The target is a BrnT family toxin from Anaerolineae. The site addressed here combines a tryptophan-bearing loop, the neighbouring strands and a stretch near the N-terminus.

Target sequence: MKKQKALKFHWEAQKAARNEDKYGVTFEVASSVFQDWHAVYFDDEEHSQNEKREMVIGRASDRRILTCFFTRTNDAVHIIAARLATHREKKEYADANNSRVIYQIK

Starting nanobody: QVQLVESGGGLVQAGGSLRLSCAASGSTSNIISMGWYRQAPGKQRDFLAVITGGGNTDYADSVKGRFTISRDNAKNTAYLQMNSLKVEDTAVYYCAARSFSNLFERYWGQGTQVTVSS

Folding the sequences together gives this model.
Amino acid sequence: MKKQKALKFHWEAQKAARNEDKYGVTFEVASSVFQDWHAVYFDDEEHSQNEKREMVIGRASDRRILTCFFTRTNDAVHIIAARLATHREKKEYADANNSRVIYQIK
Amino acid sequence: QVQLVESGGGLVQAGGSLRLSCAASGSTSNIISMGWYRQAPGKQRDFLAVITGGGNTDYADSVKGRFTISRDNAKNTAYLQMNSLKVEDTAVYYCAARSFSNLFERYWGQGTQVTVSS
């Protein structure tokens, strides 16, 4: 229920460990992207065969621009993977925010 | 699905205070954050403040310490308390919301004018 509740975050511990090893991004830091009011969300249609996967590009608490892949239920986000945004993804973030981010992305 | 209506704008002397309200209606149970922006003539719309459903807040540096965002979840209303107002705070103030059921886009109000006179 909840109308006014904070987002809840869940993930599989082994996936989080592999993600940190491969990409240098913890899921704790990745979850902070959902606090970025300026974040941009997309459907991840390539990987949505068995469940609806989504992605978000946003600024994390450590100031990096990240891309985070997730699924969601009514009241929780399940993080699947997270990494630094690519150059193209940083441009999508900037374009959605009218270039205010361009010189921060460098 | 979500409509936002701002109120509380008006004319105020520099140094004064004003409290803006943003009432949300429609599918409000999935609102995960509400925020405030402002736009002065000839300028881009600037972010001011956001509050999440868990009560976390963030502010633009230009208003930190003078403006306070808060939320009344029972009324589905966000507030912006603006203190120590300056002529440079003159703008149209917009409320915005993000809903968990539609993360893809934000909802916007129509804005309320705030004019600060010296």

Every structure and outcome here is a computational prediction, and none comes from an assay. Residues are numbered sequentially along each chain, not by an antibody scheme.

At the start, the binder surrounds target W37 with S33, Y37, F47, V50, A96, R98 and R106. Its CDR3 loop also reaches the strands, where F100, L103 and F104 meet a patch that includes target Y41, F70 and R72. Each round makes replacements in the best design so far, the incumbent.

Round 1 tries T28S and R106L: predicted binding holds about steady, and the starting design stays. Binder position 28 has no lasting contact in either form. Leucine at 106 rests against target W37 as arginine does, which suggests that the charge matters little at this stage.

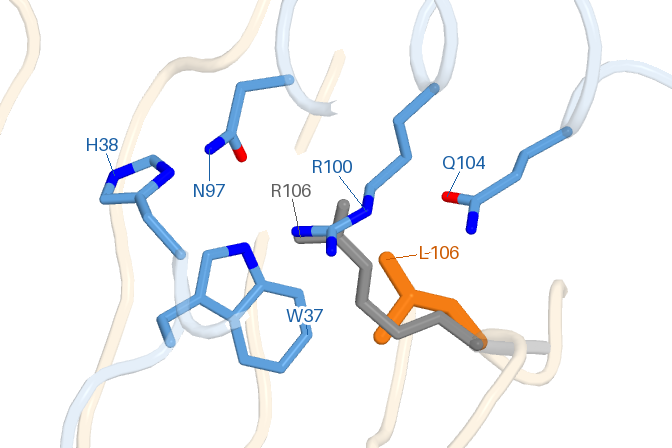
R106L near target W37, H38 and N97, with the old side chain gray, the new one orange and target residues blue. Here and below, any dashes link polar atoms that lie close in one sampled model; the description keeps to bonds found in a majority of the models.

In the G35A variant of round 2, predicted recognition of the target is greatly improved, making this the incumbent. Glycine in CDR1 only grazes target W37, whereas alanine packs against it. The added methyl group probably fills a small gap beside the indole ring.

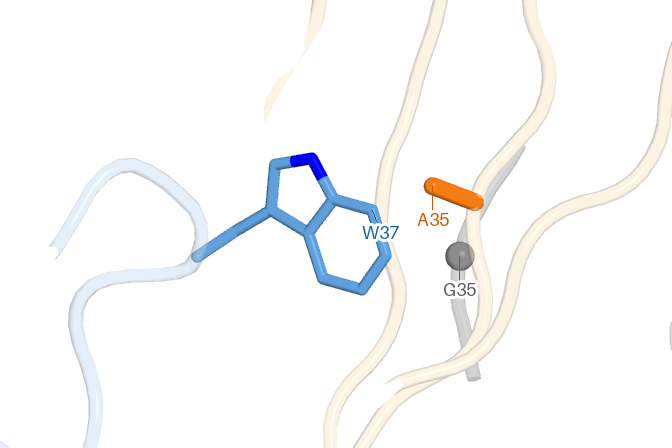
G35A beside target W37.

Following I31T and A35M in round 3, the complex is predicted to be far less stable. In the incumbent, these CDR1 residues touch target Q4 and W37 respectively, but the variant cannot be placed reliably. Methionine may overfill the space that suits alanine, though its effect cannot be separated from threonine's.

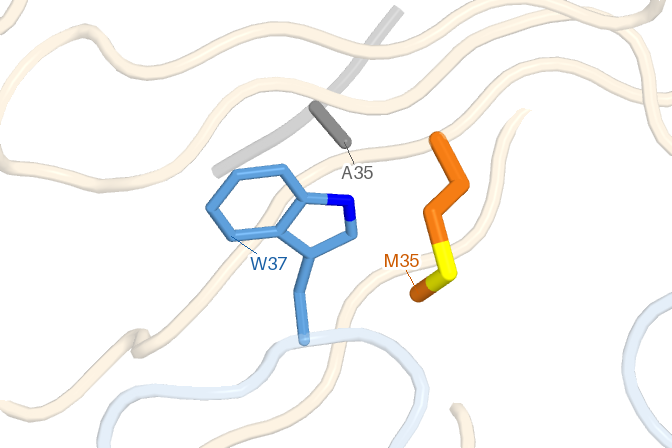
A35M with target W37.

Round 4 brings S33A and F100Y: a better predicted binder, and both are kept. Alanine 33 stays against target W37. Tyrosine 100 retains the backbone hydrogen bond to target R72, trades contact with D75 for K5, and hydrogen-bonds to the backbone of T73 and A76, which phenylalanine's side chain cannot do. Binder I31 also gains a backbone-to-backbone bond with target K5. The new hydroxyl is a plausible contributor, but neither replacement is tested alone.

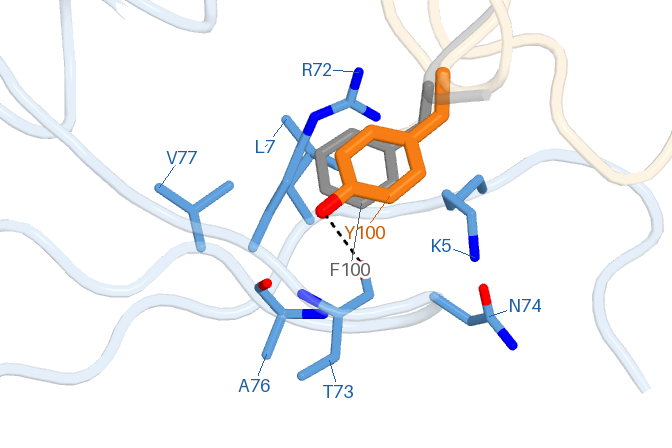
F100Y among target K5, L7, R72, T73 and A76.

Round 5 tries T52D and G53S in CDR2: computed binding is about level with the incumbent, which stays. Binder position 52 still only brushes target Q35. Serine 53 adds packing against target Q4 and a hydrogen bond to the K5 backbone, yet these bring no evident net gain.

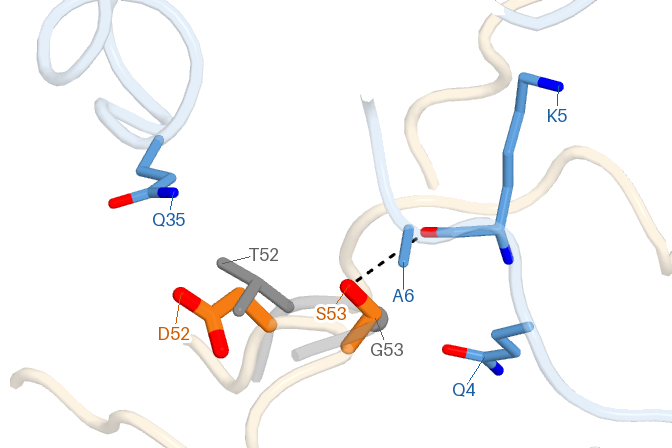
G53S and T52D near target Q4, K5, A6 and Q35.

In the T52D and F104R variant of round 6, modelled recognition is improved, and both carry forward. Aspartate 52 remains at the fringe of the interface. Arginine 104 keeps phenylalanine's contact with target Y41, gives up F42, and forms a salt bridge with D43. Pairing that acidic residue with a positive charge seems the likelier explanation, although F104R is never isolated.

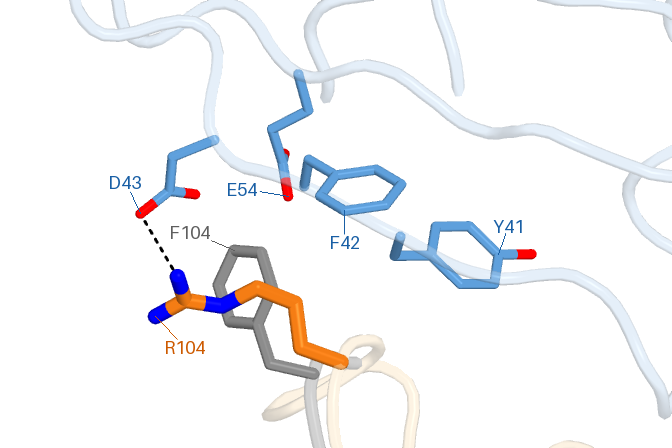
F104R with target Y41, F42, D43 and E54.

Following I31Y and L103Q in round 7, the modelled complex is far less stable. The binder shifts, and position 31 swaps its backbone bond with target K5 for one to Q4. Glutamine 103 leaves target Y41, F70 and R72 for L7. A polar amide may be a poor match for the largely aromatic patch that leucine covers.

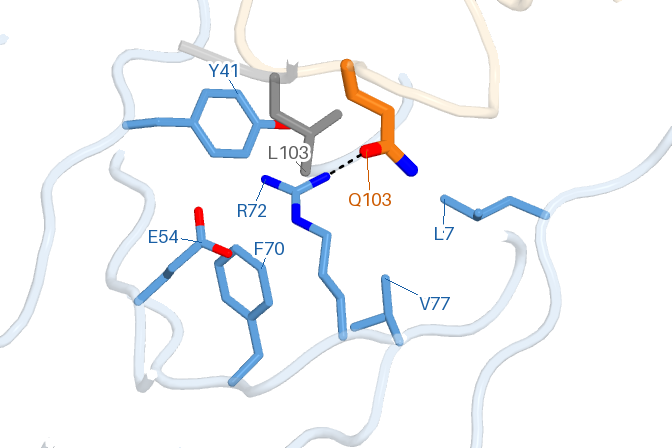
L103Q near target L7, Y41, F70 and R72.

Round 8 tests T28K alone: a far worse predicted binder. Threonine in CDR1 merely skims target K2, while lysine finds no steady partner and the pose moves. Repulsion from the target's lysine-rich N-terminus is conceivable, but the contacts do not explain so large a loss.

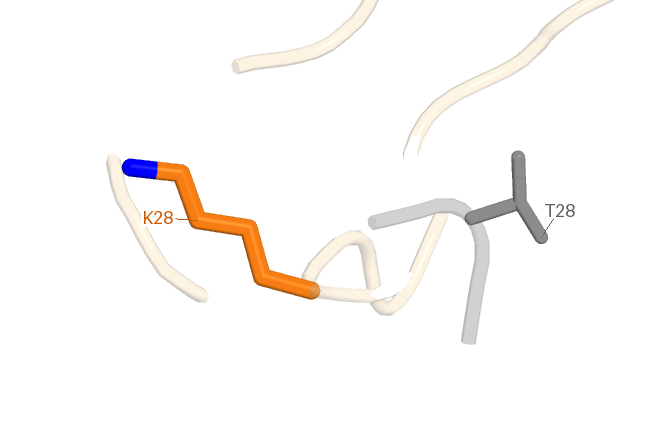
T28K, with the old binder laid onto the new pose and no target residue near enough to draw.

Round 9 tries G53D and R106G: predicted binding deteriorates sharply. Aspartate 53 makes only glancing contact with target K5 and A6. By now binder R106 both lies against target W37 and hydrogen-bonds to its backbone, and glycine does neither. The pose shifts, and binder R98 loses target Y41. Uncovering the tryptophan may be part of the cost.

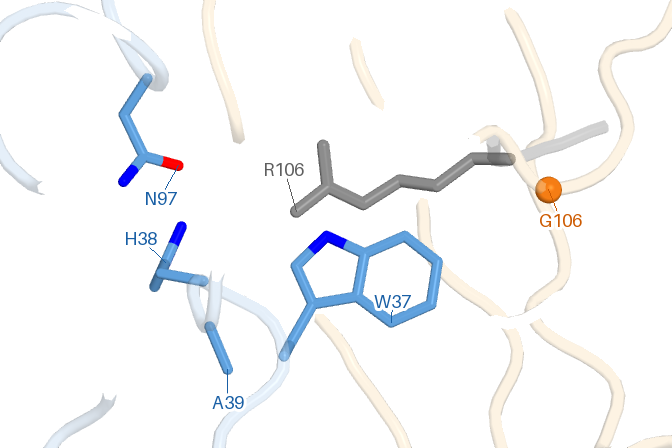
R106G near target W37, H38, A39 and N97.

In the G53A and L103F variant of round 10, predicted recognition is far poorer. Alanine 53 now rests on target Q4, and phenylalanine 103 meets the same target Y41, F70 and R72 as leucine. The contacts offer no clear cause, though extra bulk at either position could be responsible.

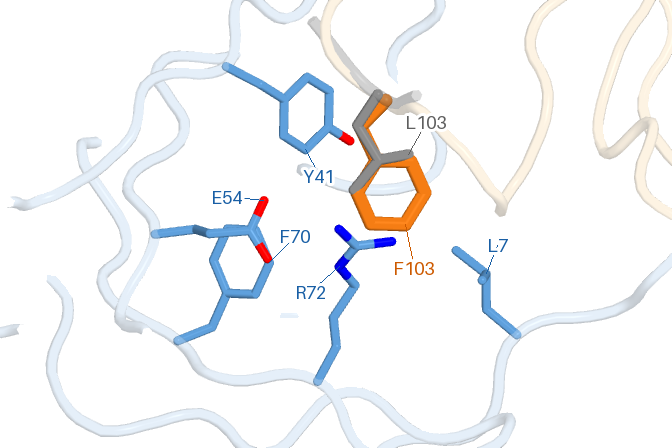
L103F among target L7, Y41, F70 and R72.

Following G53L and Y100D in round 11, the complex is expected to be much less stable. Leucine 53 hardly engages the target. Aspartate 100 keeps the backbone bond to target R72 but loses all of tyrosine's packing, along with its bonds to target T73 and A76. A short, charged side chain is probably unable to stand in for the ring and its hydroxyl.

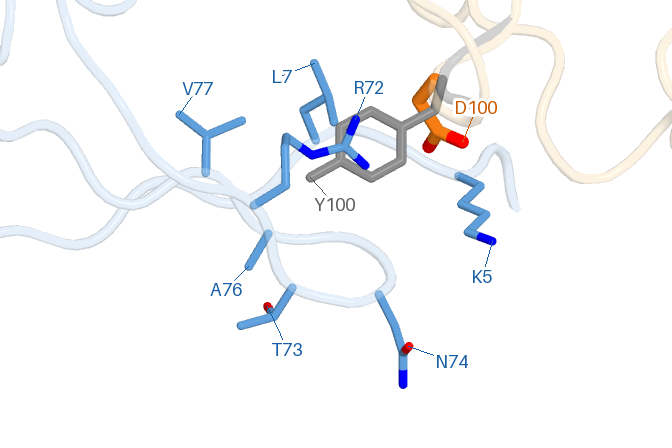
Y100D among target K5, L7, R72, T73 and A76.

Round 12 pairs A97P with R104Q in CDR3: a far worse predicted binder, with no dependable pose. Glutamine lacks the charge for the salt bridge to target D43. Binder A97 scarcely touches target W37, but proline there could distort the base of the loop, so either replacement may be to blame.

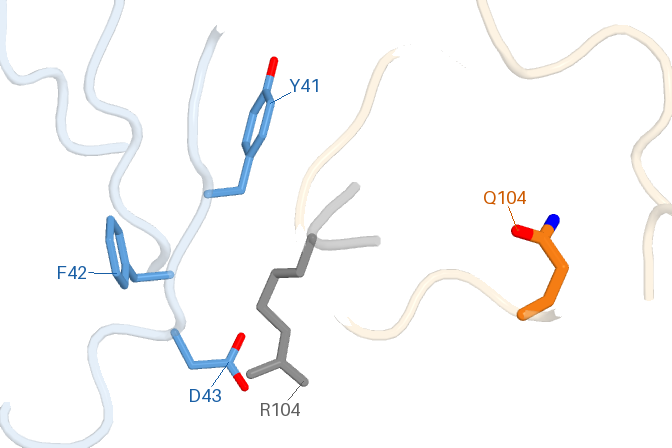
R104Q laid onto the earlier design's pose, beside target Y41, F42 and D43.

Round 13 tries I32Q and A96Y: computed binding falls steeply, and the variant has no reliable placement. In the incumbent, I32 lies against target K5 and L7, and A96 against W37. Glutamine would make a hydrophobic contact polar, while tyrosine may demand space that the tryptophan needs.

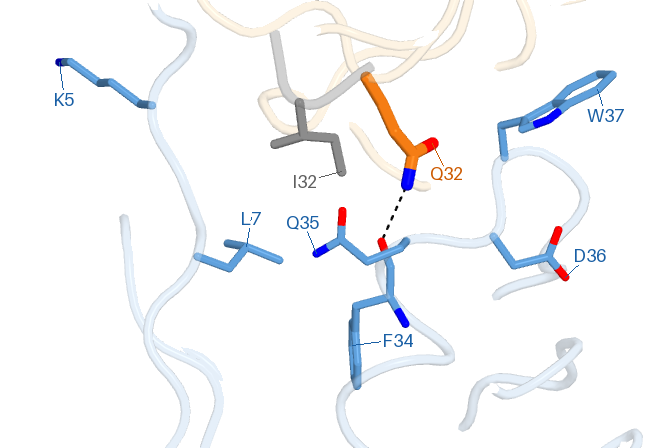
I32Q near target K5, L7, F34 and W37.

In the I31Y and R106V variant of round 14, modelled recognition is much poorer. Valine 106 still touches target W37 but cannot hydrogen-bond to its backbone. As in round 7, position 31 loses its bond to target K5, the pose shifts, and binder Y100 stops packing against target R72. The repetition casts suspicion on I31Y without isolating it.

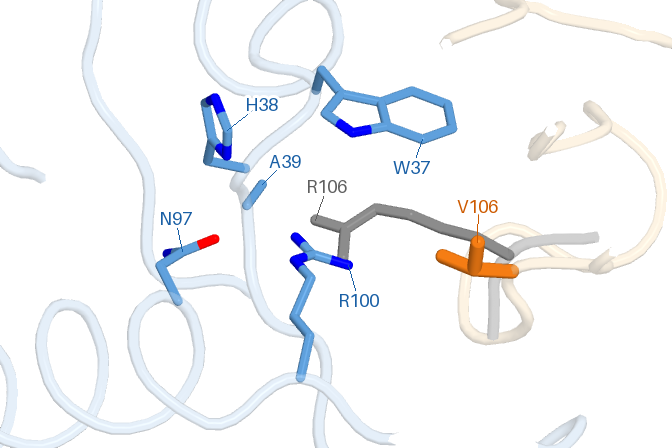
R106V near target W37, H38, A39 and N97.

Following A33V in round 15, the predicted complex is far less stable. Valine keeps target W37 and reaches Q35, as do binder I32, D52 and G53. Added contacts do not account for a loss, but the branched side chain may be too bulky for a close fit beside the tryptophan.

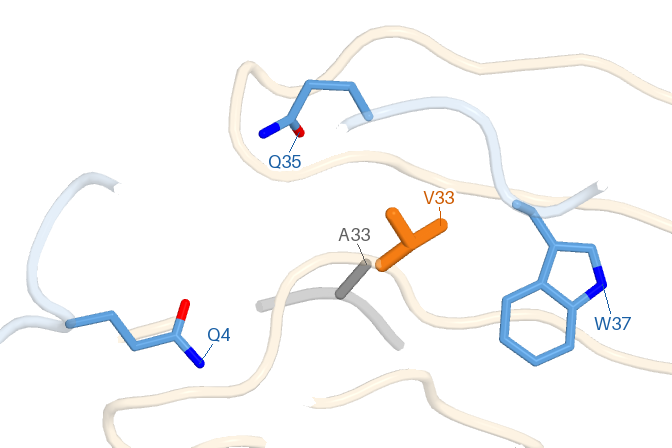
A33V with target Q4, Q35 and W37.

Round 16 tests I32Y: a worse predicted binder. Tyrosine gives up isoleucine's packing against target K5 and L7 for faint contacts with Q4, F34 and Q35. The binder shifts and gains backbone bonds to the target's N-terminal stretch, but its R98 and Y100 lose their packing against target Y41 and R72 respectively. The larger ring seems to unsettle CDR3 from a distance.

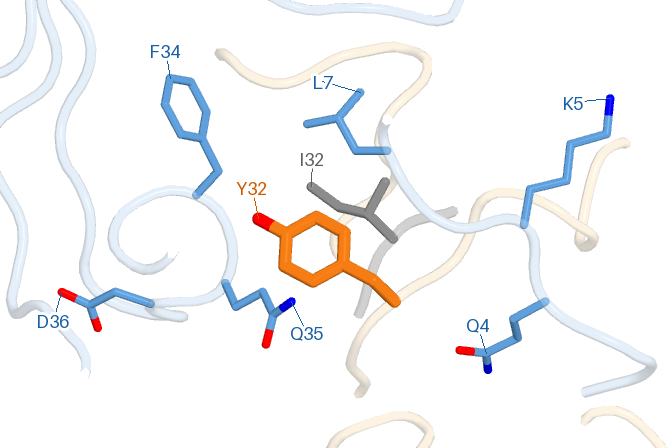
I32Y near target Q4, K5, L7, F34 and Q35.

Round 17 tries A97D and R98V: predicted binding deteriorates greatly, and no trustworthy pose emerges. The incumbent's R98 hydrogen-bonds to the backbone of target W37 and A39 while lying against W37 and Y41. Valine has neither the reach nor the donor groups for that role, and aspartate may add a poorly accommodated charge at the base of CDR3.

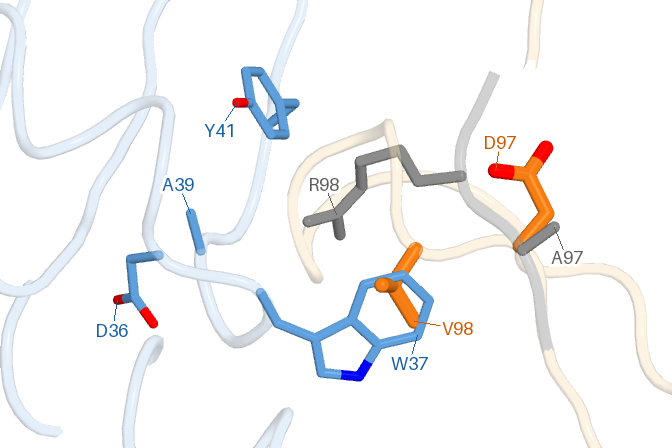
R98V and A97D laid onto the earlier design's pose, near target D36, W37, A39 and Y41.

In the A35V and R104S variant of round 18, computed recognition is far poorer. Valine 35 still meets target W37, but the pose moves and binder F47 loses that ring. Serine 104 forfeits the salt bridge to target D43 and only brushes Y41. Crowding at one position and lost charge at the other could both contribute.

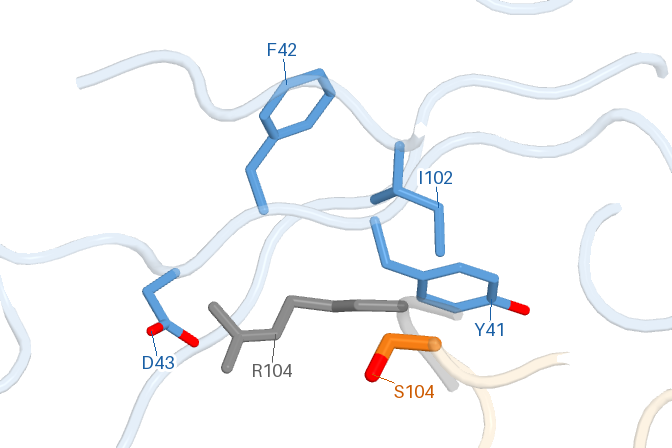
R104S near target Y41, F42 and D43.

The best design overall is the incumbent from round 6, carrying S33A, G35A, T52D, F100Y and F104R. It is predicted to bind far better than the start, and its interface is modelled with confidence.

Final sequence: QVQLVESGGGLVQAGGSLRLSCAASGSTSNIIAMAWYRQAPGKQRDFLAVIDGGGNTDYADSVKGRFTISRDNAKNTAYLQMNSLKVEDTAVYYCAARSYSNLRERYWGQGTQVTVSS

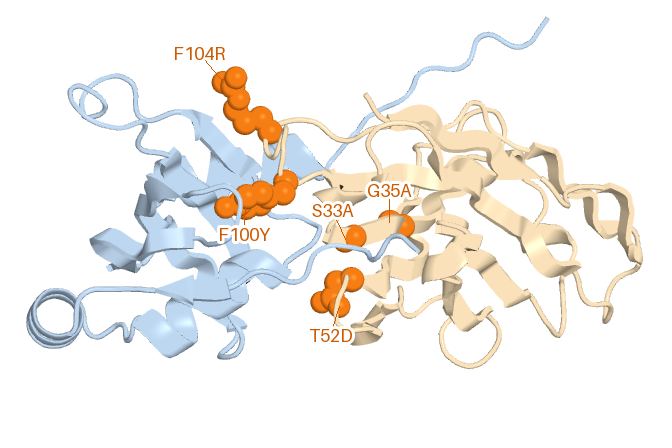
The whole final complex, with the target pale blue, the binder pale orange and side chains that differ from the start as orange spheres.

The predictions favor a snug enclosure for target W37, built from small alanines at binder positions 33, 35 and 96 and the framework residues Y37, F47 and V50. Binder R98 and R106 complete it by packing against the tryptophan and bonding to its backbone. Size appears finely balanced here: alanine in place of glycine at 35 is a large predicted gain, and valine in place of alanine at 33 a large loss.

Along the strands, the predictions favor tyrosine at binder position 100 for packing and hydrogen bonds, leucine at 103 against target Y41 and F70, and arginine at 104 opposite target D43. Isoleucines at binder positions 31 and 32 hold the target's N-terminal stretch. The clearest things to avoid in the binder are lysine at 28, tyrosine at 32 and valine at 33. With less certainty, because the replacements come in pairs, the predictions also argue against extra bulk at 31, 35 or 96, proline or aspartate at 97, and giving up Y100, L103 or the interface arginines.